Designing a minibinder against a Bacteroidota regulator of ribonuclease activity B domain

The target is a regulator of ribonuclease activity B domain-containing protein from Bacteroidota.

Target sequence: MQTDLTQLKSIFIKMNEDGFDTKSSLKWSFYFIDTRKDKLELLFRELKDYNYVIEKFDFNKDDEWVLQVSKIDSLTPEKLHKRNIAFNELADFYDAKLYDGWDVEKL

Starting binder, the first parent: LDPNKPSKLRFSGDTVYVRARDIEVEMPLPIGLDSEASRLAIEIASGRKALVDEDGELKVRRVKQ

Structure prediction before any mutation:
Amino acid sequence: MQTDLTQLKSIFIKMNEDGFDTKSSLKWSFYFIDTRKDKLELLFRELKDYNYVIEKFDFNKDDEWVLQVSKIDSLTPEKLHKRNIAFNELADFYDAKLYDGWDVEKL
Amino acid sequence: LDPNKPSKLRFSGDTVYVRARDIEVEMPLPIGLDSEASRLAIEIASGRKALVDEDGELKVRRVKQ
């Protein structure tokens, strides 16, 4: 997942226009994909220490496991940019297929 | 929650998924980021319009009442 900081800043402006108050707490999710569940379980064990919880962890119709982890947080474009970089590196470290992006949900 | 605004936005690759009223609509970035795309996503989620594929191009059609 690669989105540059300038695009993230534009996304945050649009999110605030749509009522996602990014200066307040929102529920942020991050998605990891691999064909093996055990790799994603090891990846989650690391994230658990940083207060992430499993939002969803399912086998999909494309024969892949999708791990969605979430955290209640307030992020800035800069913090999310660093998080996206770190999560790409985390997926590489555990030899997972990819970090597949993020979402934001109103509480 | 305002039912006429998105409740969730998901970003995956170059695609934005917009949720309103428990319906998600797949839209390419940047269509999903402008105000027209948000309004369009709500109309699709409410069933007033449908997103259809015509000749390899995504189009919006009004759903007959």
């Amino acid at each position: 997942m690669q989105t540059d900081l300038t695009q993230l800043k534009s996304i945050f402006i649009k999110m605030n226009e749509d009522g996602f108050d990014t200066k307040s707490s929102l529920k942020w999710s991050f998605y990891f994909i691999d064909t093996r569940k055990d790799k994603l379980e090891l990846l989650f064990r690391e994230l658990k220490d940083y207060n992430y919880v499993i939002e969803k962890f399912d086998f999909n119709k494309d024969d892949e496991w999708v791990l969605q982890v979430s955290k209640i947080d307030s992020l800035t474009p800069e913090k999310l940019h660093k998080r996206n970089i770190a999560f790409n590196e985390l997926a590489d470290f555990y030899d997972a297929k990819l970090y597949d992006g993020w979402d934001v949900e109103k509480l | 929650l305002d039912p006429n605004k998105p409740s969730k936005l998901r970003f995956s690759g170059d695609t934005v998924y917009v949720r309103a009223r428990d319906i998600e609509v797949e839209m390419p970035l940047p269509i999903g980021l402008d105000s027209e795309a948000s309004r369009l996503a709500i109309e699709i989620a409410s069933g007033r319009k449908a997103l259809v594929d015509e000749d390899g191009e995504l189009k919006v059609r009004r759903v007959k009442q």

None of these binders has been made or tested, so all structures and binding effects are predictions.

Mutant 1. How do the binder mutations K8T and L33F affect affinity?

Result: Predicted affinity drops sharply, and the parent stays. Binder K8 lies against target D103 and E105, forming a salt bridge with D103, while binder L33 meets target I11. The mutant cannot be placed reliably. Losing a positive charge beside two acids is a plausible cause, though the bulkier F33 may contribute.

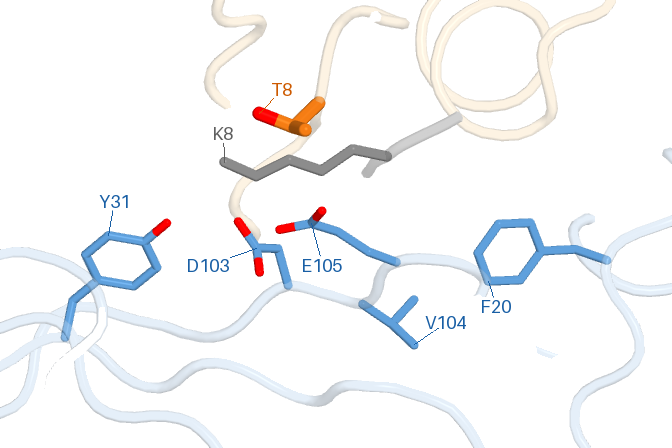
K8T near target Y31, D103 and E105, with the old side chain gray, the new one orange and target residues blue. Each close-up shows one of several predicted models, with close polar atoms joined by dashes; the text counts only contacts that most of the models share.

Mutant 2. Suppose P6L is introduced. What happens to binding?

Result: It probably weakens greatly, so P6 stays. This binder proline rests on target D18 and F20, and its backbone hydrogen-bonds to target K106. With leucine, no dependable binding mode emerges. Proline's compact, rigid ring may shape the loop leading into the binder's first strand.

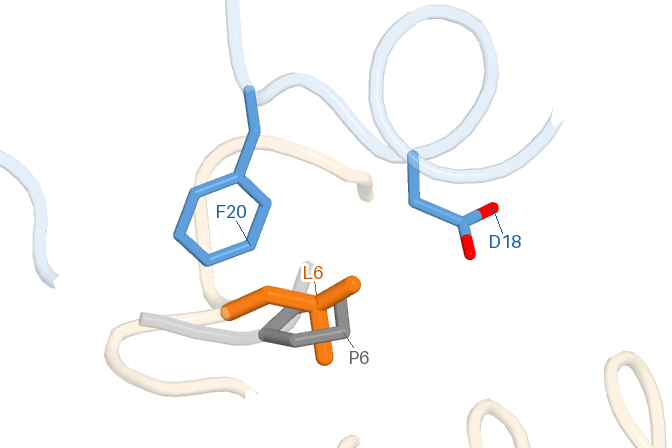
P6L beside target D18 and F20.

Mutant 3. Is R10K at least as good as the parent?

Result: No, it is predicted to fall far short and is dropped. Binder R10 lies against target Y31 and D103 and forms a salt bridge with D100. Lysine keeps the charge, yet leaves the complex uncertain, suggesting that arginine's flat, hydrogen-bonding guanidinium group matters too.

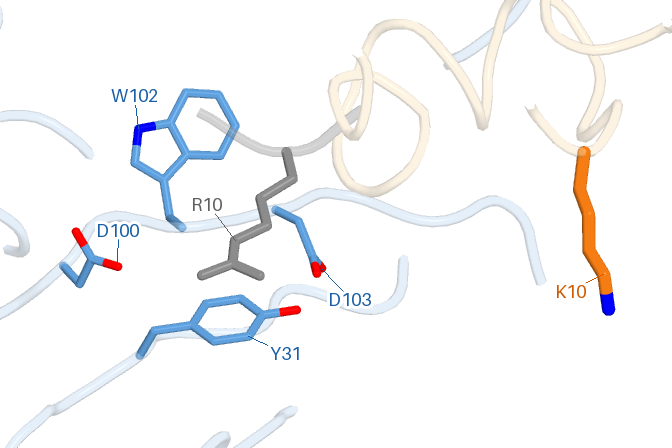
R10K overlaid on the parent's pose, near target Y31, D100, W102 and D103.

Mutant 4. What is the binding verdict on A20R?

Result: Indifferent, with no real predicted change, and the parent stays. Neither side chain, on the binder's second strand, steadily contacts the target. A hydrogen bond appears between binder S35 and target D18 without evident benefit.

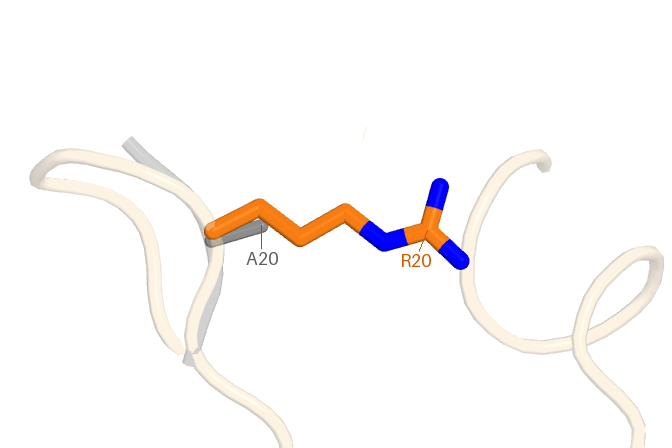
A20R, with no target residue close enough to draw.

Mutant 5. What effect do P6H and S35H have on affinity?

Result: Computed affinity falls steeply, and both are discarded. Binder P6 sits against target D18 and F20, whereas S35, in the binder's helix, only grazes target K14. The mutant has no trustworthy placement. Since P6L alone does similar damage, losing proline is the likelier cause.

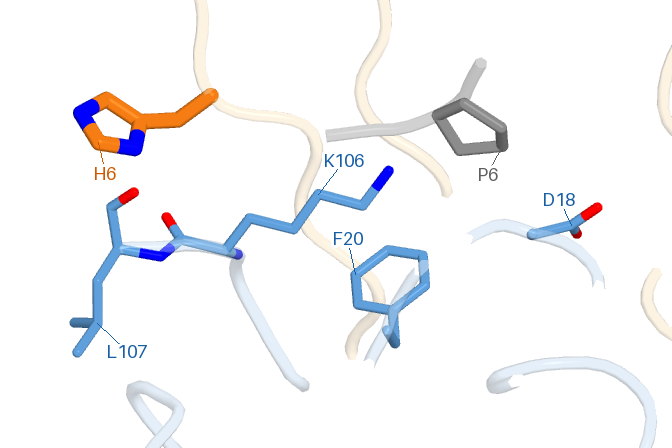
P6H overlaid on the parent's pose, near target D18, F20, K106 and L107.

Mutant 6. If the binder takes F11Y and L29Q, what happens to binding?

Result: It likely becomes much weaker, and neither is kept. Binder F11 nestles against target I11 and W102 and pairs its backbone with W102; binder loop residue L29 just brushes target Q7. The mutant's arrangement is unresolved. Tyrosine's hydroxyl may suit this nonpolar patch poorly, but L29Q could share the blame.

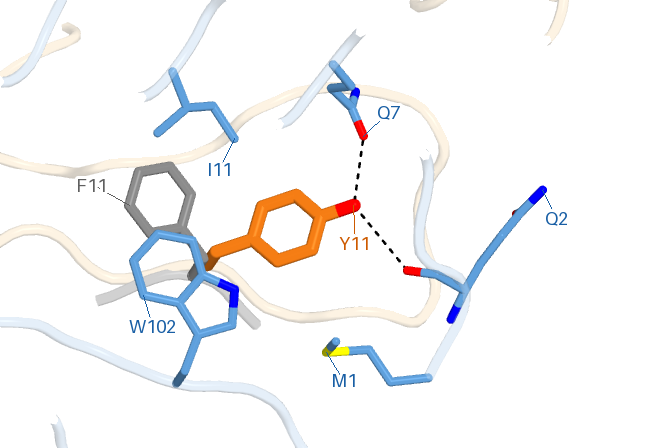
F11Y near target Q7, I11 and W102.

Mutant 7. Does F11L with L33V match or beat the parent?

Result: No, it falls far below in the prediction and is dropped. Binder F11 and L33 both contact target I11, and the smaller replacements yield no convincing complex. They may cover that hydrophobic surface too thinly, although their effects cannot be separated.

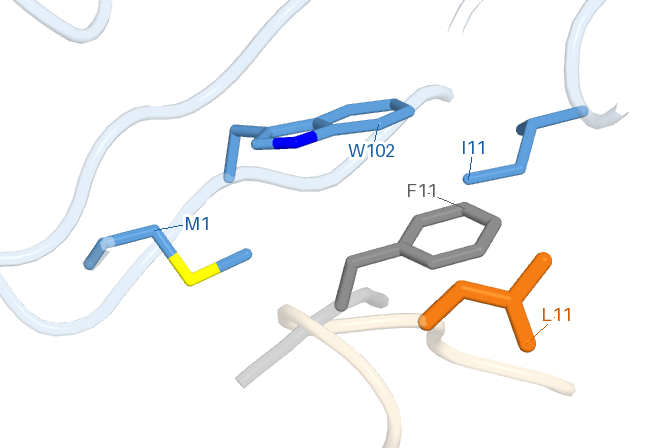
F11L overlaid on the parent's pose, near target M1, I11 and W102.

Mutant 8. What is the verdict on K59R?

Result: Favorable, with stronger predicted binding, and this becomes the parent. Position 59, on the binder's fourth strand, has no steady target contact before or after. Elsewhere, binder L9 and the G32 backbone engage target K14, binder S35 hydrogen-bonds to target E17, and binder K5 leaves target D18. The benefit appears indirect.

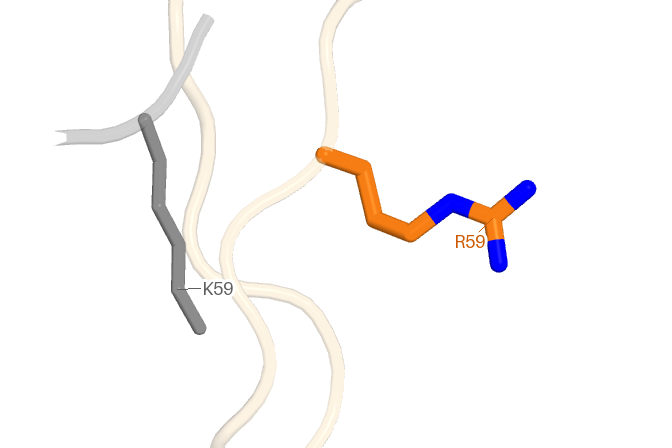
K59R with the earlier binder overlaid on the mutant's pose and no target residue close enough to draw.

Mutant 9. How does affinity respond to P3K and D34F?

Result: Predicted affinity increases, and both carry forward. Binder loop position 3 makes no lasting contact either way. In the helix, D34 only skims target K14, whereas F34 settles against K14 and D18. The ring may cover lysine's hydrocarbon stem while removing a negative charge near D18, though P3K may also help. Binder L1 and K5 gain contacts, while L9, S12 and G32 lose some.

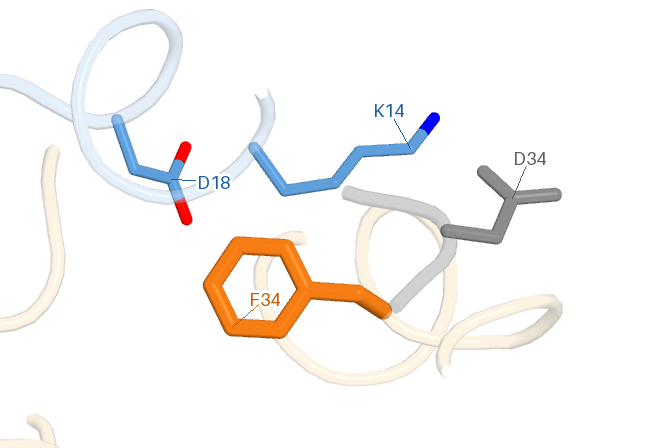
D34F beside target K14 and D18.

Mutant 10. Suppose L51V is introduced. How does binding respond?

Result: It probably weakens, so L51 stays. Neither residue in this binder loop holds a target contact, so the contacts do not explain the loss.

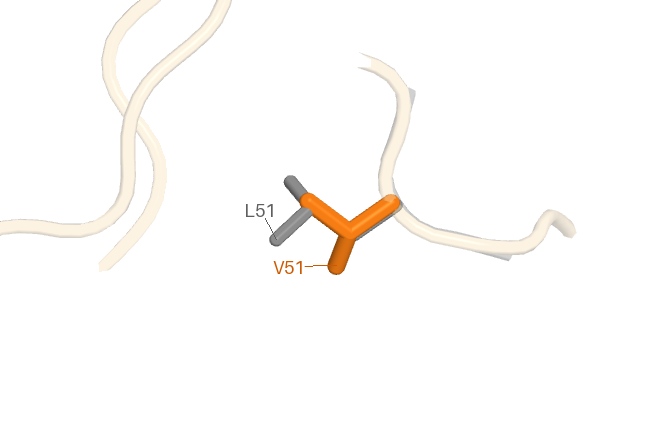
L51V, with no target residue within drawing range.

Mutant 11. Does K5Y with L29I clear the bar set by the parent?

Result: No, predicted binding is far weaker, and the parent stays. Binder K5 hydrogen-bonds to the backbone of target E17 and leans on D18; tyrosine does neither. I29 gives up faint contacts with target T3, Q7 and I11, and binder L9 and R10 lose contacts too. A flexible, positive lysine may suit the acidic E17 and D18 better, but neither mutation is tested alone.

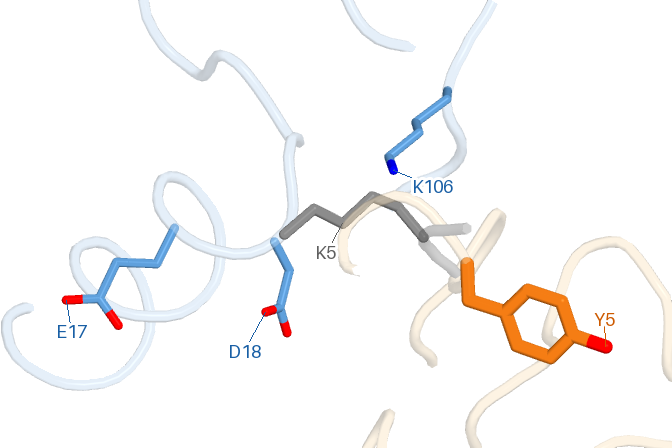
K5Y near target E17, D18 and K106.

Mutant 12. What is the binding verdict on K8D with F34W?

Result: Strongly unfavorable in the prediction, and both are dropped. Binder D8 loses lysine's salt bridge to target D103 and its contact with E105, plausibly through charge repulsion. The binder shifts, with W34 lying against target S10, I11 and K14 instead of K14 and D18. Either mutation could drive that movement.

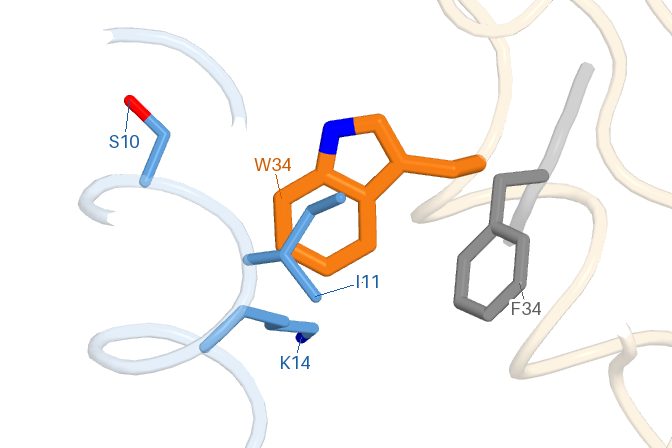
F34W near target S10, I11 and K14, with the earlier binder overlaid on the mutant's pose.

Mutant 13. What do L1K and L9M do to affinity?

Result: Modelled affinity decreases greatly, and neither is kept. The binder's first residue loses its contact with target K106. On the first strand, M9 keeps target F20 and the backbone pairing with V104, but trades packing against M15 and V104 for D18. Branched leucine may fit this hydrophobic patch better, though L1K may also cost something.

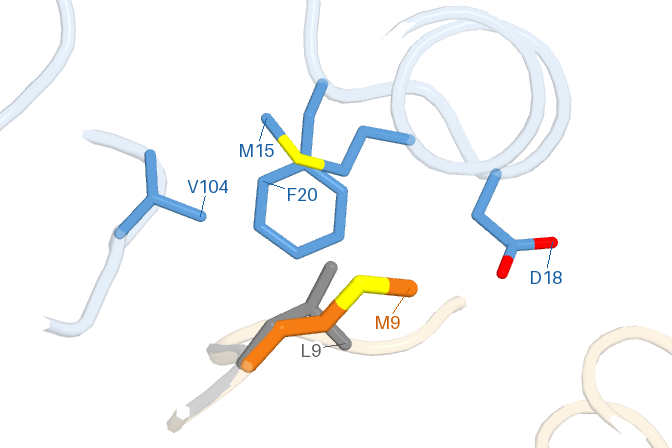
L9M among target M15, D18, F20 and V104.

Mutant 14. Suppose the binder carries L1M and L51I. What happens to binding?

Result: It is expected to weaken severely, so the parent stays. Binder M1 still meets target K106, and position 51 remains out of contact. Binder R19 gains a salt bridge to target E105, but binder L9, R10 and I31 lose contacts. Nothing at the mutated sites explains this, although L51V also hurts, hinting that L51 supports the binder's fold.

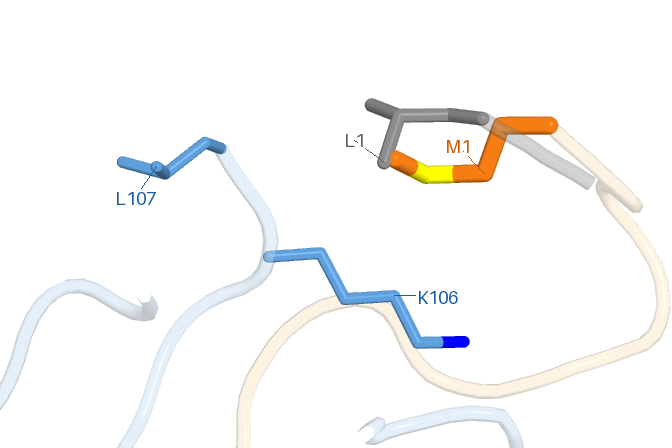
L1M beside target K106 and L107.

Mutant 15. Is P30S with R39F at least as good as the parent?

Result: Yes, it is predicted to surpass the parent and replaces it. Binder loop position 30 loses a glancing contact with target Q7, and helix position 39 has no steady contact either way. Binder F34 also loses target D18. The contacts do not account for the gain, and neither mutation can be credited alone.

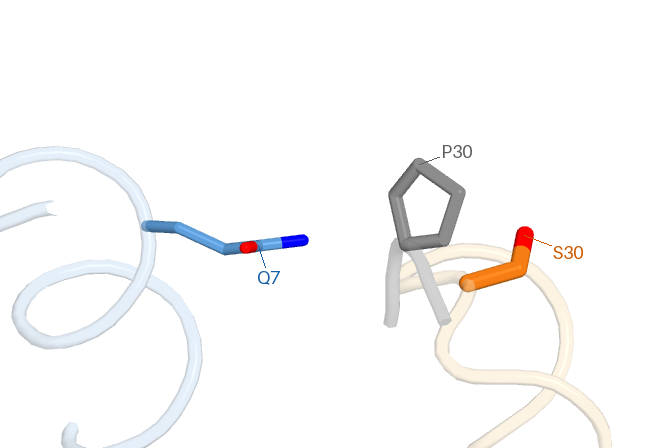
P30S near target Q7.

Mutant 16. What is the verdict on G13Q with F34Q?

Result: Unfavorable, with much weaker predicted binding, and both are discarded. Binder loop residue Q13 grazes target M1, Q2, L98 and D100, where glycine has no steady contact, and Q34 only brushes target K14, which F34 covers. Despite gains elsewhere, binder R10 loses hydrogen bonds to the backbone of target D100 and W102. A disturbed loop, the missing ring or both may be responsible.

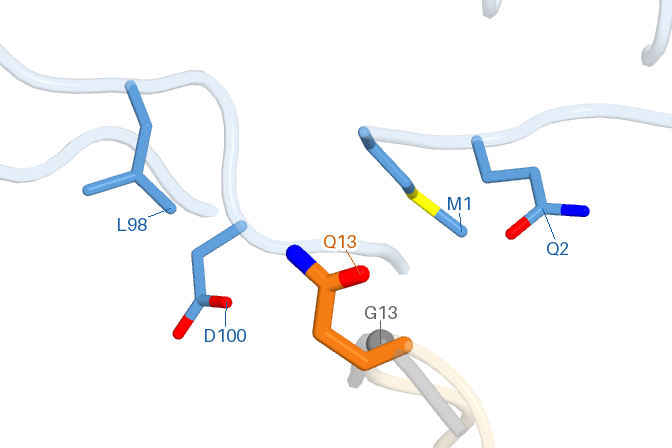
G13Q near target M1, Q2, L98 and D100.

Mutant 17. How does I31S affect affinity?

Result: There is no discernible predicted effect, and the parent stays. Binder helix residue I31 lies against target S10, I11 and K14, and serine gives up those contacts. Binder R10 also loses its hydrogen bond to the backbone of target W102. Visible packing, it seems, is not always essential.

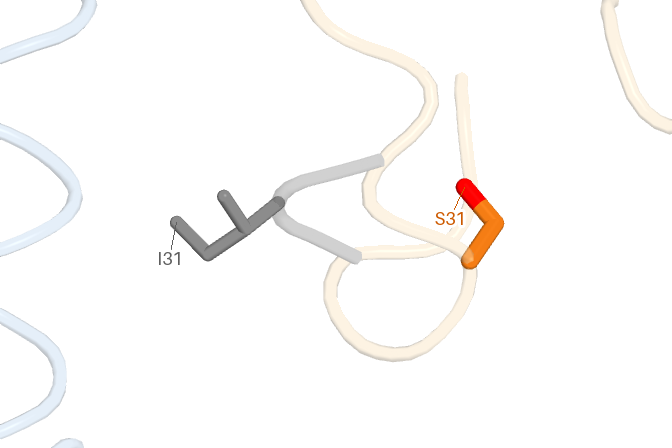
I31S with the earlier binder overlaid on the mutant's pose and no target residue close enough to draw.

The best design carries P3K, P30S, D34F, R39F and K59R. It is predicted to bind far better than the start, with a confidently modelled interface.

Final sequence: LDKNKPSKLRFSGDTVYVRARDIEVEMPLSIGLFSEASFLAIEIASGRKALVDEDGELRVRRVKQ

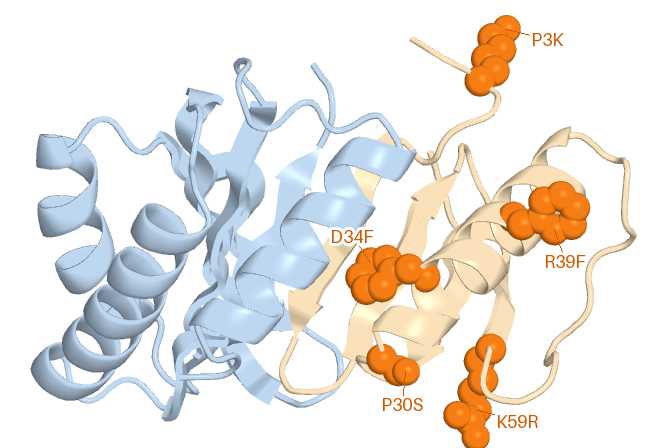
The final complex, with the target pale blue, the binder pale orange and side chains that differ from the start as orange spheres.

The predictions favor a binder whose first strand pairs its backbone with target W102, V104 and K106 and alternates charged and hydrophobic side chains. Binder K8 and R10 meet target D103 and D100, with arginine preferred over lysine at 10. Binder L9 fits target M15, F20 and V104, while binder F11 covers target I11 and W102. Ahead of the strand, proline is favored at 6 and probably lysine at 5. In the helix, phenylalanine at 34 against target K14 appears useful, while position 31 tolerates serine.

The predictions argue most directly against P6L and R10K. Evidence from paired mutations also disfavors removing the positive charge at 8, or replacing L9, F11 or F34. Away from the interface, they favor arginine at 59 and leucine at 51, so a position without target contacts is not automatically free to change.